# Design review: a nanobody against a Spirochaetota cupin

The target was a cupin type-2 domain-containing protein from Spirochaetota, possibly a single domain of it. Its site combined several loops with neighbouring strands.

Target sequence: MDYSINENDVPWTPHPTGLDGVEMKKLRSKENGTFQESIALVKIERGALVPSHIHQKEDDNLYILAGSGKMKVADKLYELKKGVQITVPAGIQHEIFDITEELLIYDVFAPGTF

Starting nanobody: QVKLEESGGGSVQTGGSLRLTCAASGRTSSLKAMGWFRQAPGKEREFVSGIIFEFSIIGYADSVKGRFTISRDNAKNTVDLQMNSLKPEDTAIYYCAALTGNHWIELIDKYDYWGQGTQVTVSS

The two are predicted to dock like this:
């Protein structure tokens, strides 16, 4: 087991949702020995939309590394920009929209889902 | 070759509840998502709810949020739709559908497999 990974060795792939302009890098998953959480980078291009959805079992923890947009979590609206952290508990509706500058997100799901 | 079979439809009064089940059989390892759509008399088939298996991503149409709950039993290859607080406008034929590709769950034209449908009737 290698305890370190460089994101430059991990290719961007289309997001499993099939959403246009949304890609991910799986950094930590079952495939490399991580079972209690899942860790990815997510990239969302300018003008894309992540429609309202929930994760049935997982908390979705986002840290914004770059970019600009908006996120609705339940009935609350948040501006997304570098340094913003959002935790979406399991079962809570959320949506990402008004992306004016490509978003780069460090994304942690707990418990593990991939 | 995947077969989808819906069950649990029927008649209920306003405010009642029904539980629909969709059972998938055949080459189910190829499935990436399952969803429920409905078609009311004189209307087009519309998205109700869906689940993408990876990330357990669930979406609901605005008209059913808070009233309907989708759930999946991975061991039995079933997806259930629990429908609470039913209204006359929920009257429709409910169809189960499944995706083999990575597509957003609301994109009706991308679904590869469809069930025959089950009637839900909600009376006043």
């Amino acid at each position: 087991m290698d305890y370190s990974i460089n994101e430059n060795d991990v290719p961007w792939t289309p997001h499993p949702t099939g959403l246009d302009g949304v890609e991910m890098k799986k950094l930590r998953s079952k495939e490399n020995g991580t079972f209690q959480e899942s860790i990815a980078l997510v990239k969302i291009e300018r003008g894309a939309l992540v429609p309202s959805h929930i994760h049935q079992k997982e908390d979705d923890n986002l840290y914004i590394l770059a970019g600009s947009g908006k996120m609705k979590v339940a009935d609350k609206l948040y501006e997304l920009k570098k340094g913003v952290q959002i935790t979406v508990p399991a079962g809570i509706q959320h949506e990402i929209f008004d992306i004016t500058e490509e978003l780069l997100i460090y994304d942690v799901f707990a418990p593990g889902t991939f | 070759q995947v077969k989808l079979e819906e069950s649990g439809g029927g008649s209920v009064q306003t405010g009642g509840s029904l539980r629909l089940t969709c059972a998938a059989s055949g080459r189910t390892s190829s499935l990436k998502a399952m969803g429920w759509f409905r078609q009311a008399p004189g209307k087009e088939r519309e998205f109700v709810s869906g689940i993408i298996f990876e990330f357990s991503i669930i979406g609901y149409a605005d008209s059913v949020k808070g009233r309907f709950t989708i759930s999946r039993d991975n061991a039995k290859n079933t997806v259930d739709l629990q429908m609470n607080s039913l209204k006359p406008e929920d009257t429709a034929i409910y169809y189960c559908a499944a995706l083999t590709g990575n597509h957003w769950i609301e994109l009706i034209d991308k679904y590869d497999y469809w069930g025959q449908g089950t009637q839900v009737t909600v009376s006043s």

The nanobody's CDR2 loop lay along target residues His53 to Gln56 and reached Met24, Lys26 and Phe114, while CDR3 met the target loop around Pro16 and Thr17. Numbering is sequential along each chain, not by antibody convention.

All structures and binding outcomes here were computed, not measured. Each step made one or more swaps in the parent, the best nanobody up to that point.

## Step 1: Serine in place of Ile57

Binder Ile57 rested against target His53 and His55. Serine was predicted to weaken binding and was dropped. It formed a hydrogen bond to target His55, which apparently did not repay the lost packing.

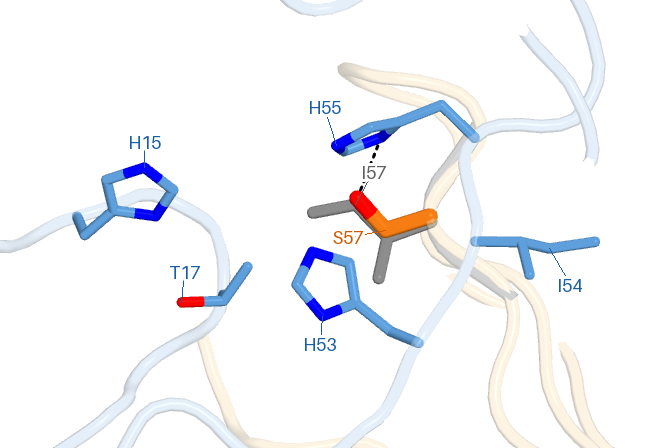
Serine (orange) in place of binder Ile57 (gray), with target residues including His53 and His55 in blue. Here and below, any dashes link polar atoms that lie close in one sampled model; the text follows the consensus of the predictions, so the two can differ.

## Step 2: Aspartate in place of Ser56

Binder Ser56 shared a backbone hydrogen bond with target Gln56. Aspartate came out ahead in the prediction and was kept. It hydrogen-bonded to the backbone of target Gln56 and Lys57, while its own backbone bonded to target His55 and Thr113. These bonds may have outweighed repulsion from nearby target Glu58.

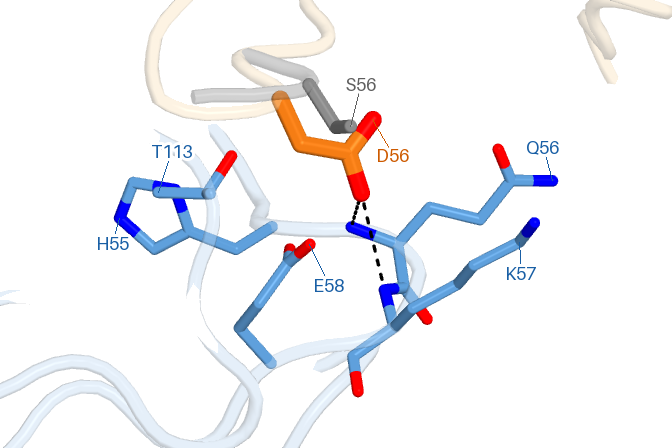
Aspartate in place of binder Ser56, with target Gln56, Lys57 and Glu58.

## Step 3: Leucine in place of Asn102

Binder Asn102, in CDR3, lay against target Pro16. Leucine was predicted to be tolerated without gain, so the parent stood. It only grazed the target loop around Pro16, probably burying little of its hydrophobic surface.

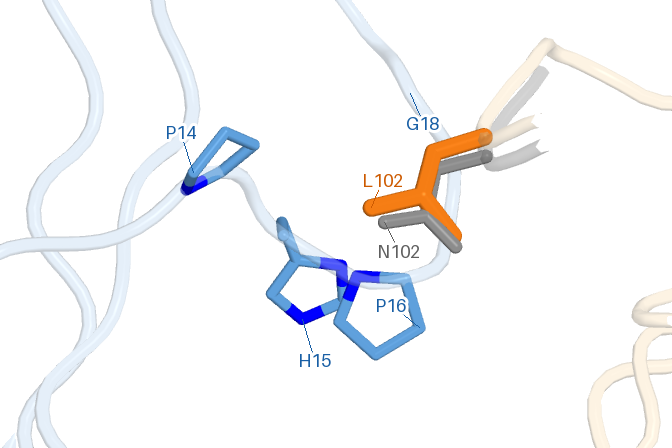
Leucine in place of binder Asn102, with target Pro14, His15 and Pro16.

## Step 4: Tryptophan in place of Phe55 and Ile57, serine in place of Asp56

Binder Phe55 sat among target His15, Pro16, Met24, Phe109 and Phe114; Asp56 bonded to the target backbone, and Ile57 touched target His53. The combination was predicted to diminish binding and was discarded. Trp55 lost target Pro16, Trp57 reached target Thr17 and Leu19, and Ser56 lacked aspartate's side-chain bonds to the backbone. Reversing step 2 plausibly contributed, but no swap was isolated.

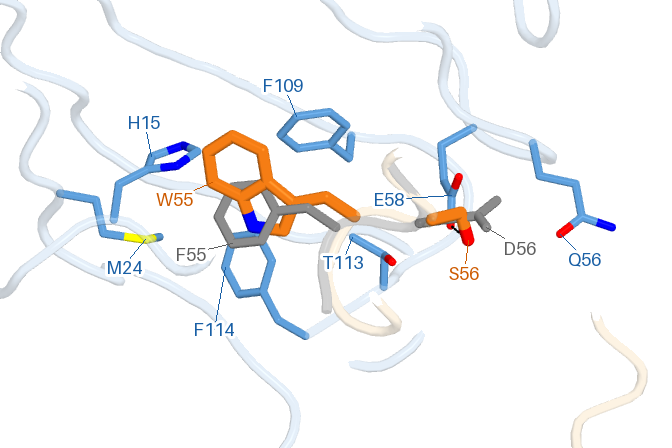
Tryptophan and serine in place of binder Phe55 and Asp56, with target Met24, Gln56 and Phe114.

## Step 5: Glutamate, leucine and tyrosine in place of Asp56, Ile57 and Ile58

These binder residues followed the target from His53 to Glu58, with Ile58 pairing backbones with target Ile54. The variant came out behind in the prediction and was dropped. Tyr58 preserved that pairing and Leu57 still touched target His53. Glu56 lost aspartate's side-chain bonds to the target backbone, one possible cause.

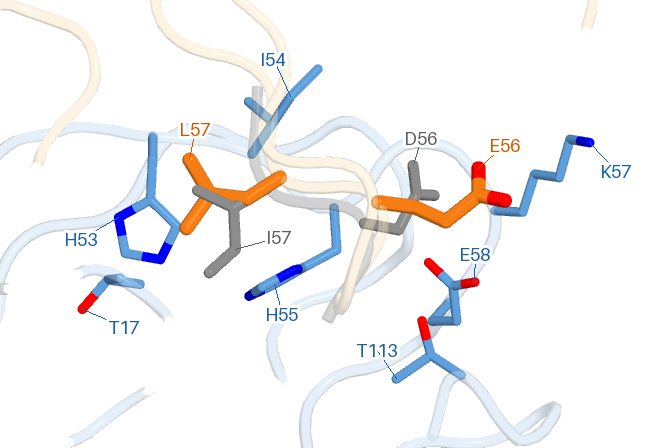
Glutamate and leucine in place of binder Asp56 and Ile57, with target His53, His55 and Glu58.

## Step 6: Serine, tyrosine and lysine in place of Glu54, Phe55 and Asn102

Binder Glu54 formed a salt bridge with target Lys26, Phe55 occupied the hydrophobic patch around target Met24, and Asn102 touched target Pro16. Together the swaps were predicted to be damaging, and none was kept. Tyr55 held the patch, but Ser54 lost the bridge, Lys102 made scant contact, and binder Asp56 lost hydrogen bonds. The polar losses may explain the result.

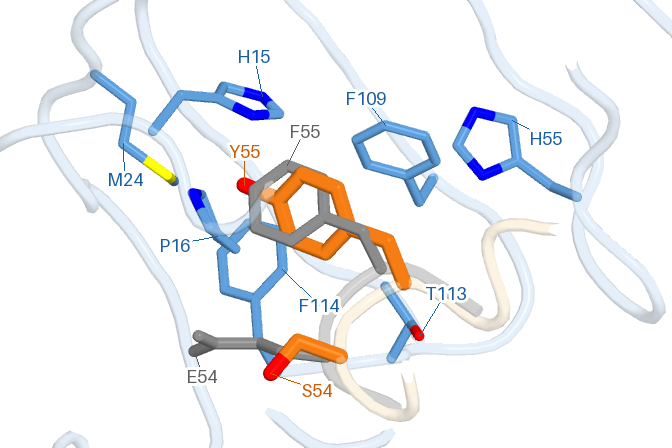
Serine and tyrosine in place of binder Glu54 and Phe55, with target Pro16, Met24 and Phe114.

## Step 7: Methionine, tyrosine and glutamine in place of Phe55, Asn102 and His103

Binder Phe55 lay in the hydrophobic patch, Asn102 met target Pro16, and His103 skimmed the same loop. This set was predicted to boost binding and became the parent. Met55 retained phenylalanine's partners and added packing with target His55 and Thr113. Tyr102 spread across target Pro14, His15 and Pro16, while Gln103 remained peripheral. Methionine's flexibility or tyrosine's broad ring may have helped, but their effects could not be separated.

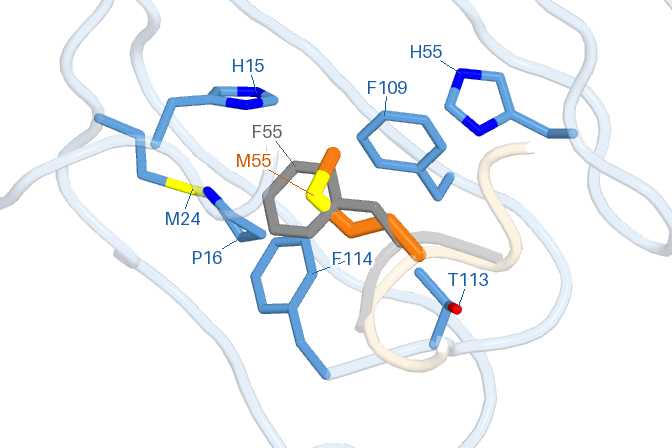
Methionine in place of binder Phe55, with target Met24, Phe109 and Phe114.

## Step 8: Tyrosine, asparagine and tryptophan in place of Ile51, Met55 and Ile58

Binder Ile51 hardly reached target Gln56, Met55 filled the hydrophobic patch, and Ile58 lay against target Ile54 and Gln56. The variant fell far behind in the prediction and was discarded. It could not be placed reliably on the target, so no contacts explain the loss. A polar asparagine in the patch and crowding by the larger rings are both possibilities.

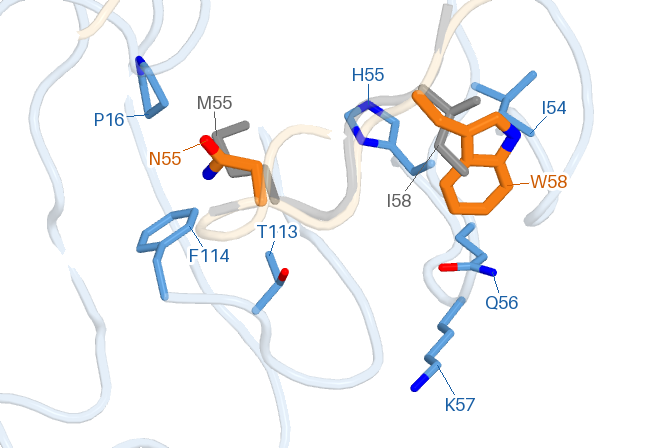
Asparagine and tryptophan in place of binder Met55 and Ile58, overlaid on the parent's pose, with target Ile54, Gln56 and Phe114.

## Step 9: Phenylalanine, serine and tyrosine in place of Met55, Asp56 and Gln103

Binder Met55 occupied the patch, Asp56 touched target Gln56 and Glu58, and Gln103 brushed target Thr17 and Gly18. The swaps were predicted to weaken binding greatly and were dropped. Phe55 lacked packing with target His55, Ser56 bonded to target Glu58, and Tyr103 stayed marginal. Binder Tyr102 also lost target Pro14 and His15. Undoing earlier swaps probably contributed, though these modest shifts hardly explain so large a drop.

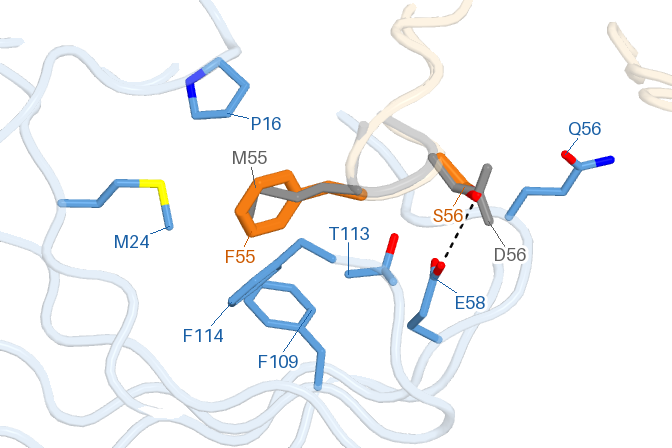
Phenylalanine and serine in place of binder Met55 and Asp56, with target Met24, Gln56 and Glu58.

## Step 10: Asparagine in place of Asp56

Binder Asp56 touched target Gln56 and sat near the like charge of target Glu58. Asparagine came out level in the prediction, so aspartate stayed. The neutral amide hydrogen-bonded to target Glu58, while binder Met55 lost target Met24. Size and shape seemed to matter more here than charge.

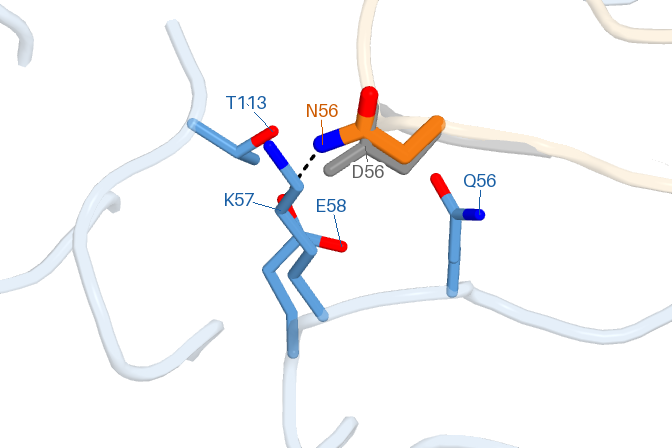
Asparagine in place of binder Asp56, with target Gln56 and Glu58.

## Step 11: Methionine in place of Trp104

Binder Trp104 covered target Thr17, Leu19 and Pro51 and paired backbones with that threonine. Methionine was predicted to diminish binding and was not kept. The backbone bond survived, but packing shrank to target Leu19 alone, suggesting that a slim chain could not span the surface the indole ring had covered.

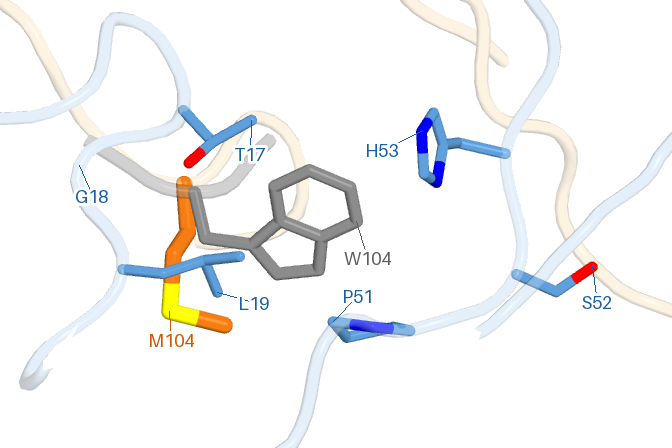
Methionine in place of binder Trp104, with target Thr17, Leu19 and Pro51.

## Step 12: Serine in place of Trp104

The ring of binder Trp104 bridged the target loops carrying Leu19 and Pro51. Serine was predicted to be severely damaging, and tryptophan stayed. Only the backbone bond to target Thr17 remained at this position. From tryptophan through methionine to serine, the penalty appeared to track the loss of nonpolar surface.

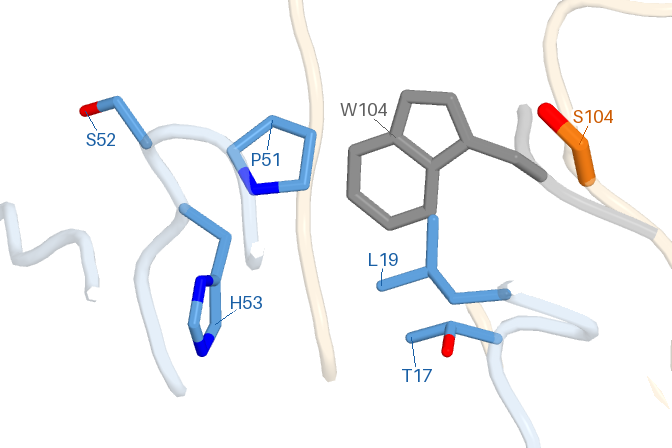
Serine in place of binder Trp104, with target Thr17, Leu19 and Pro51.

## Step 13: Tyrosine in place of Glu54

Binder Glu54 touched target Pro16 and Phe114 besides pairing with target Lys26. Tyrosine came out behind in the prediction and was dropped. It kept the packing but replaced the salt bridge with a hydrogen bond, probably a poorer match for lysine's charge. Binder Ile52 and Tyr102 also lost contacts.

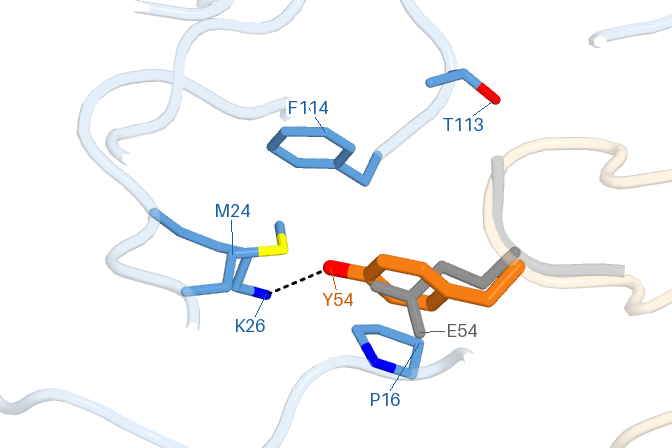
Tyrosine in place of binder Glu54, with target Pro16, Lys26 and Phe114.

## Step 14: Phenylalanine in place of Glu54

Binder Glu54 offered target Lys26 an opposite charge beside the hydrophobic patch. Phenylalanine was predicted to weaken binding, leaving the parent unchanged. It gained target His15 and Met24, while binder Met55 lost target His15 and Pro16. Every replacement tried here removed the salt bridge, making that the likeliest shared cause.

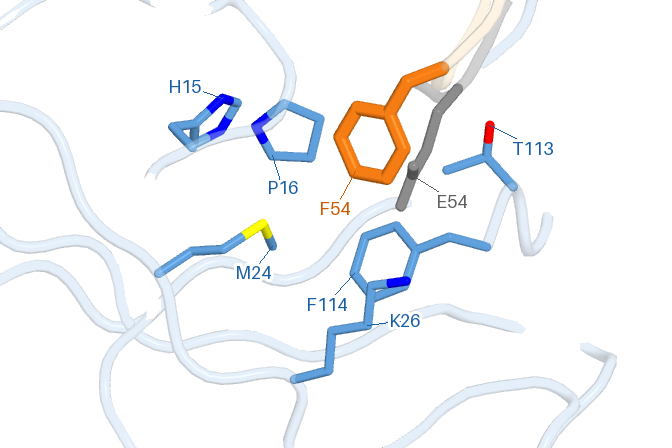
Phenylalanine in place of binder Glu54, with target His15, Met24 and Lys26.

## Step 15: Phenylalanine in place of Tyr102

Binder Tyr102 lay across target Pro14, His15 and Pro16. Removing its hydroxyl was predicted to be tolerated but brought no gain, so tyrosine remained. Phe102 touched only target Pro16, implying that the hydroxyl and the wider contacts added little.

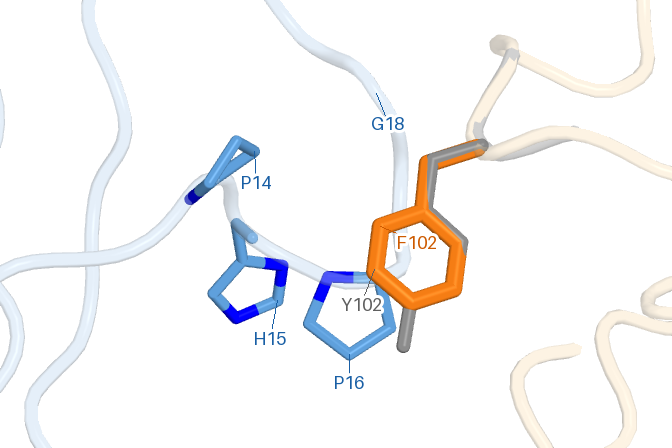
Phenylalanine in place of binder Tyr102, with target Pro14, His15 and Pro16.

## Step 16: Phenylalanine in place of Ile52

Binder Ile52 sat against target Pro16 and Thr17. The swap was predicted to be damaging and was discarded. Phe52 kept both partners, but binder Met55 lost target Pro16 and Met24, and binder Tyr102 lost target Pro14. The larger ring may have displaced its neighbours.

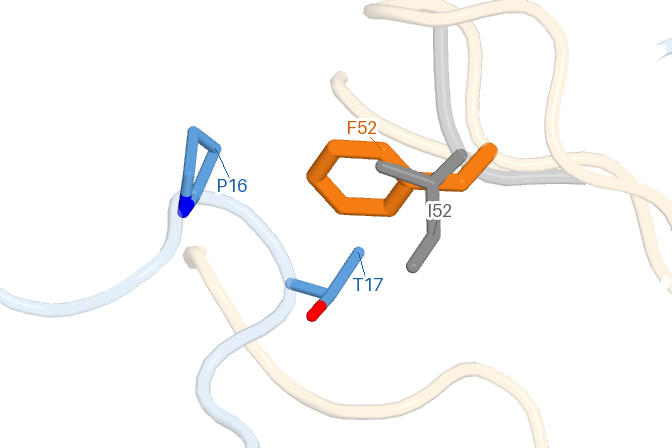
Phenylalanine in place of binder Ile52, with target Pro16 and Thr17.

## Step 17: Histidine in place of Ile51

Binder Ile51 made only glancing contact with target Gln56. Histidine was predicted to strengthen binding and was carried forward. It had no consistent target partner, and binder Met55 and Asp56 each gave up an interaction, so the contacts do not explain the gain.

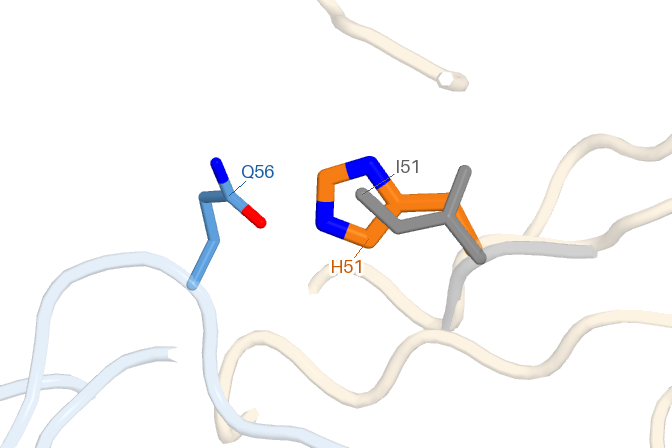
Histidine in place of binder Ile51, with target Gln56.

## Step 18: Glutamate in place of Asp56

In this parent, binder Asp56 hydrogen-bonded to the backbone of target Gln56 and Lys57. Glutamate came out behind in the prediction and was dropped. It gained a salt bridge to target Lys57 and paired backbones with target Gln56, but lost aspartate's side-chain bonds and stayed near target Glu58. Its extra methylene probably made it too long for this loop.

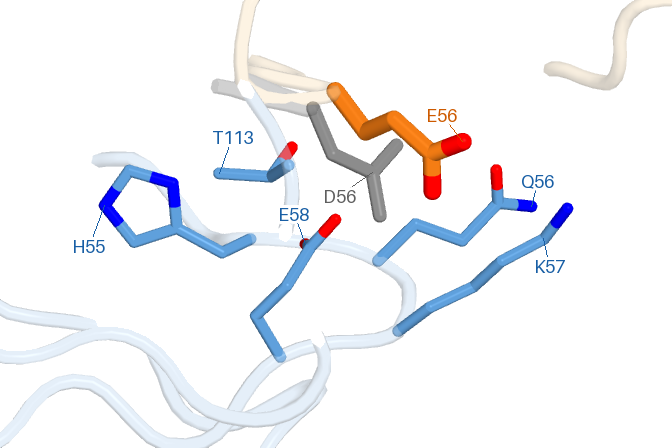
Glutamate in place of binder Asp56, with target Gln56, Lys57 and Glu58.

## The resulting design

The best design came from step 17 and carried His51, Met55, Asp56, Tyr102 and Gln103. It came out far ahead of the starting nanobody in the prediction, with a confidently modelled interface.

Final sequence: QVKLEESGGGSVQTGGSLRLTCAASGRTSSLKAMGWFRQAPGKEREFVSGHIFEMDIIGYADSVKGRFTISRDNAKNTVDLQMNSLKPEDTAIYYCAALTGYQWIELIDKYDYWGQGTQVTVSS

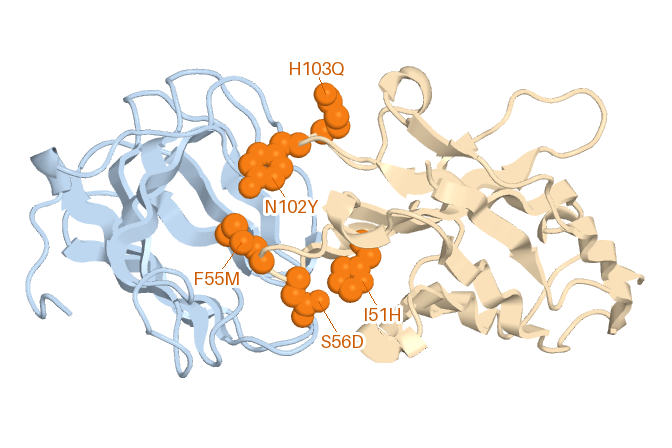
The whole complex, with the target pale blue, the binder pale orange and side chains changed from the start as orange spheres.

## What this target wants from a binder

In CDR2, the predictions favored glutamate at binder position 54, facing target Lys26, and a short aspartate or asparagine at 56. Between them, they favored a hydrophobic residue against target Met24, Phe109 and Phe114; the best design used methionine, although that swap was never tested alone. Isoleucines at binder positions 52, 57 and 58 supplied packing, with the last pairing backbones with target Ile54. Histidine was favored at binder position 51 for reasons that remained unclear.

In CDR3, the predictions favored tryptophan at 104, spanning target Thr17, Leu19 and Pro51. Binder position 102 accepted tyrosine or phenylalanine, and 103 made little contact.

The predictions argued against shrinking binder Trp104, trading Glu54's charge for a ring, enlarging Ile52 to phenylalanine, putting serine at 57, or using serine or glutamate at 56.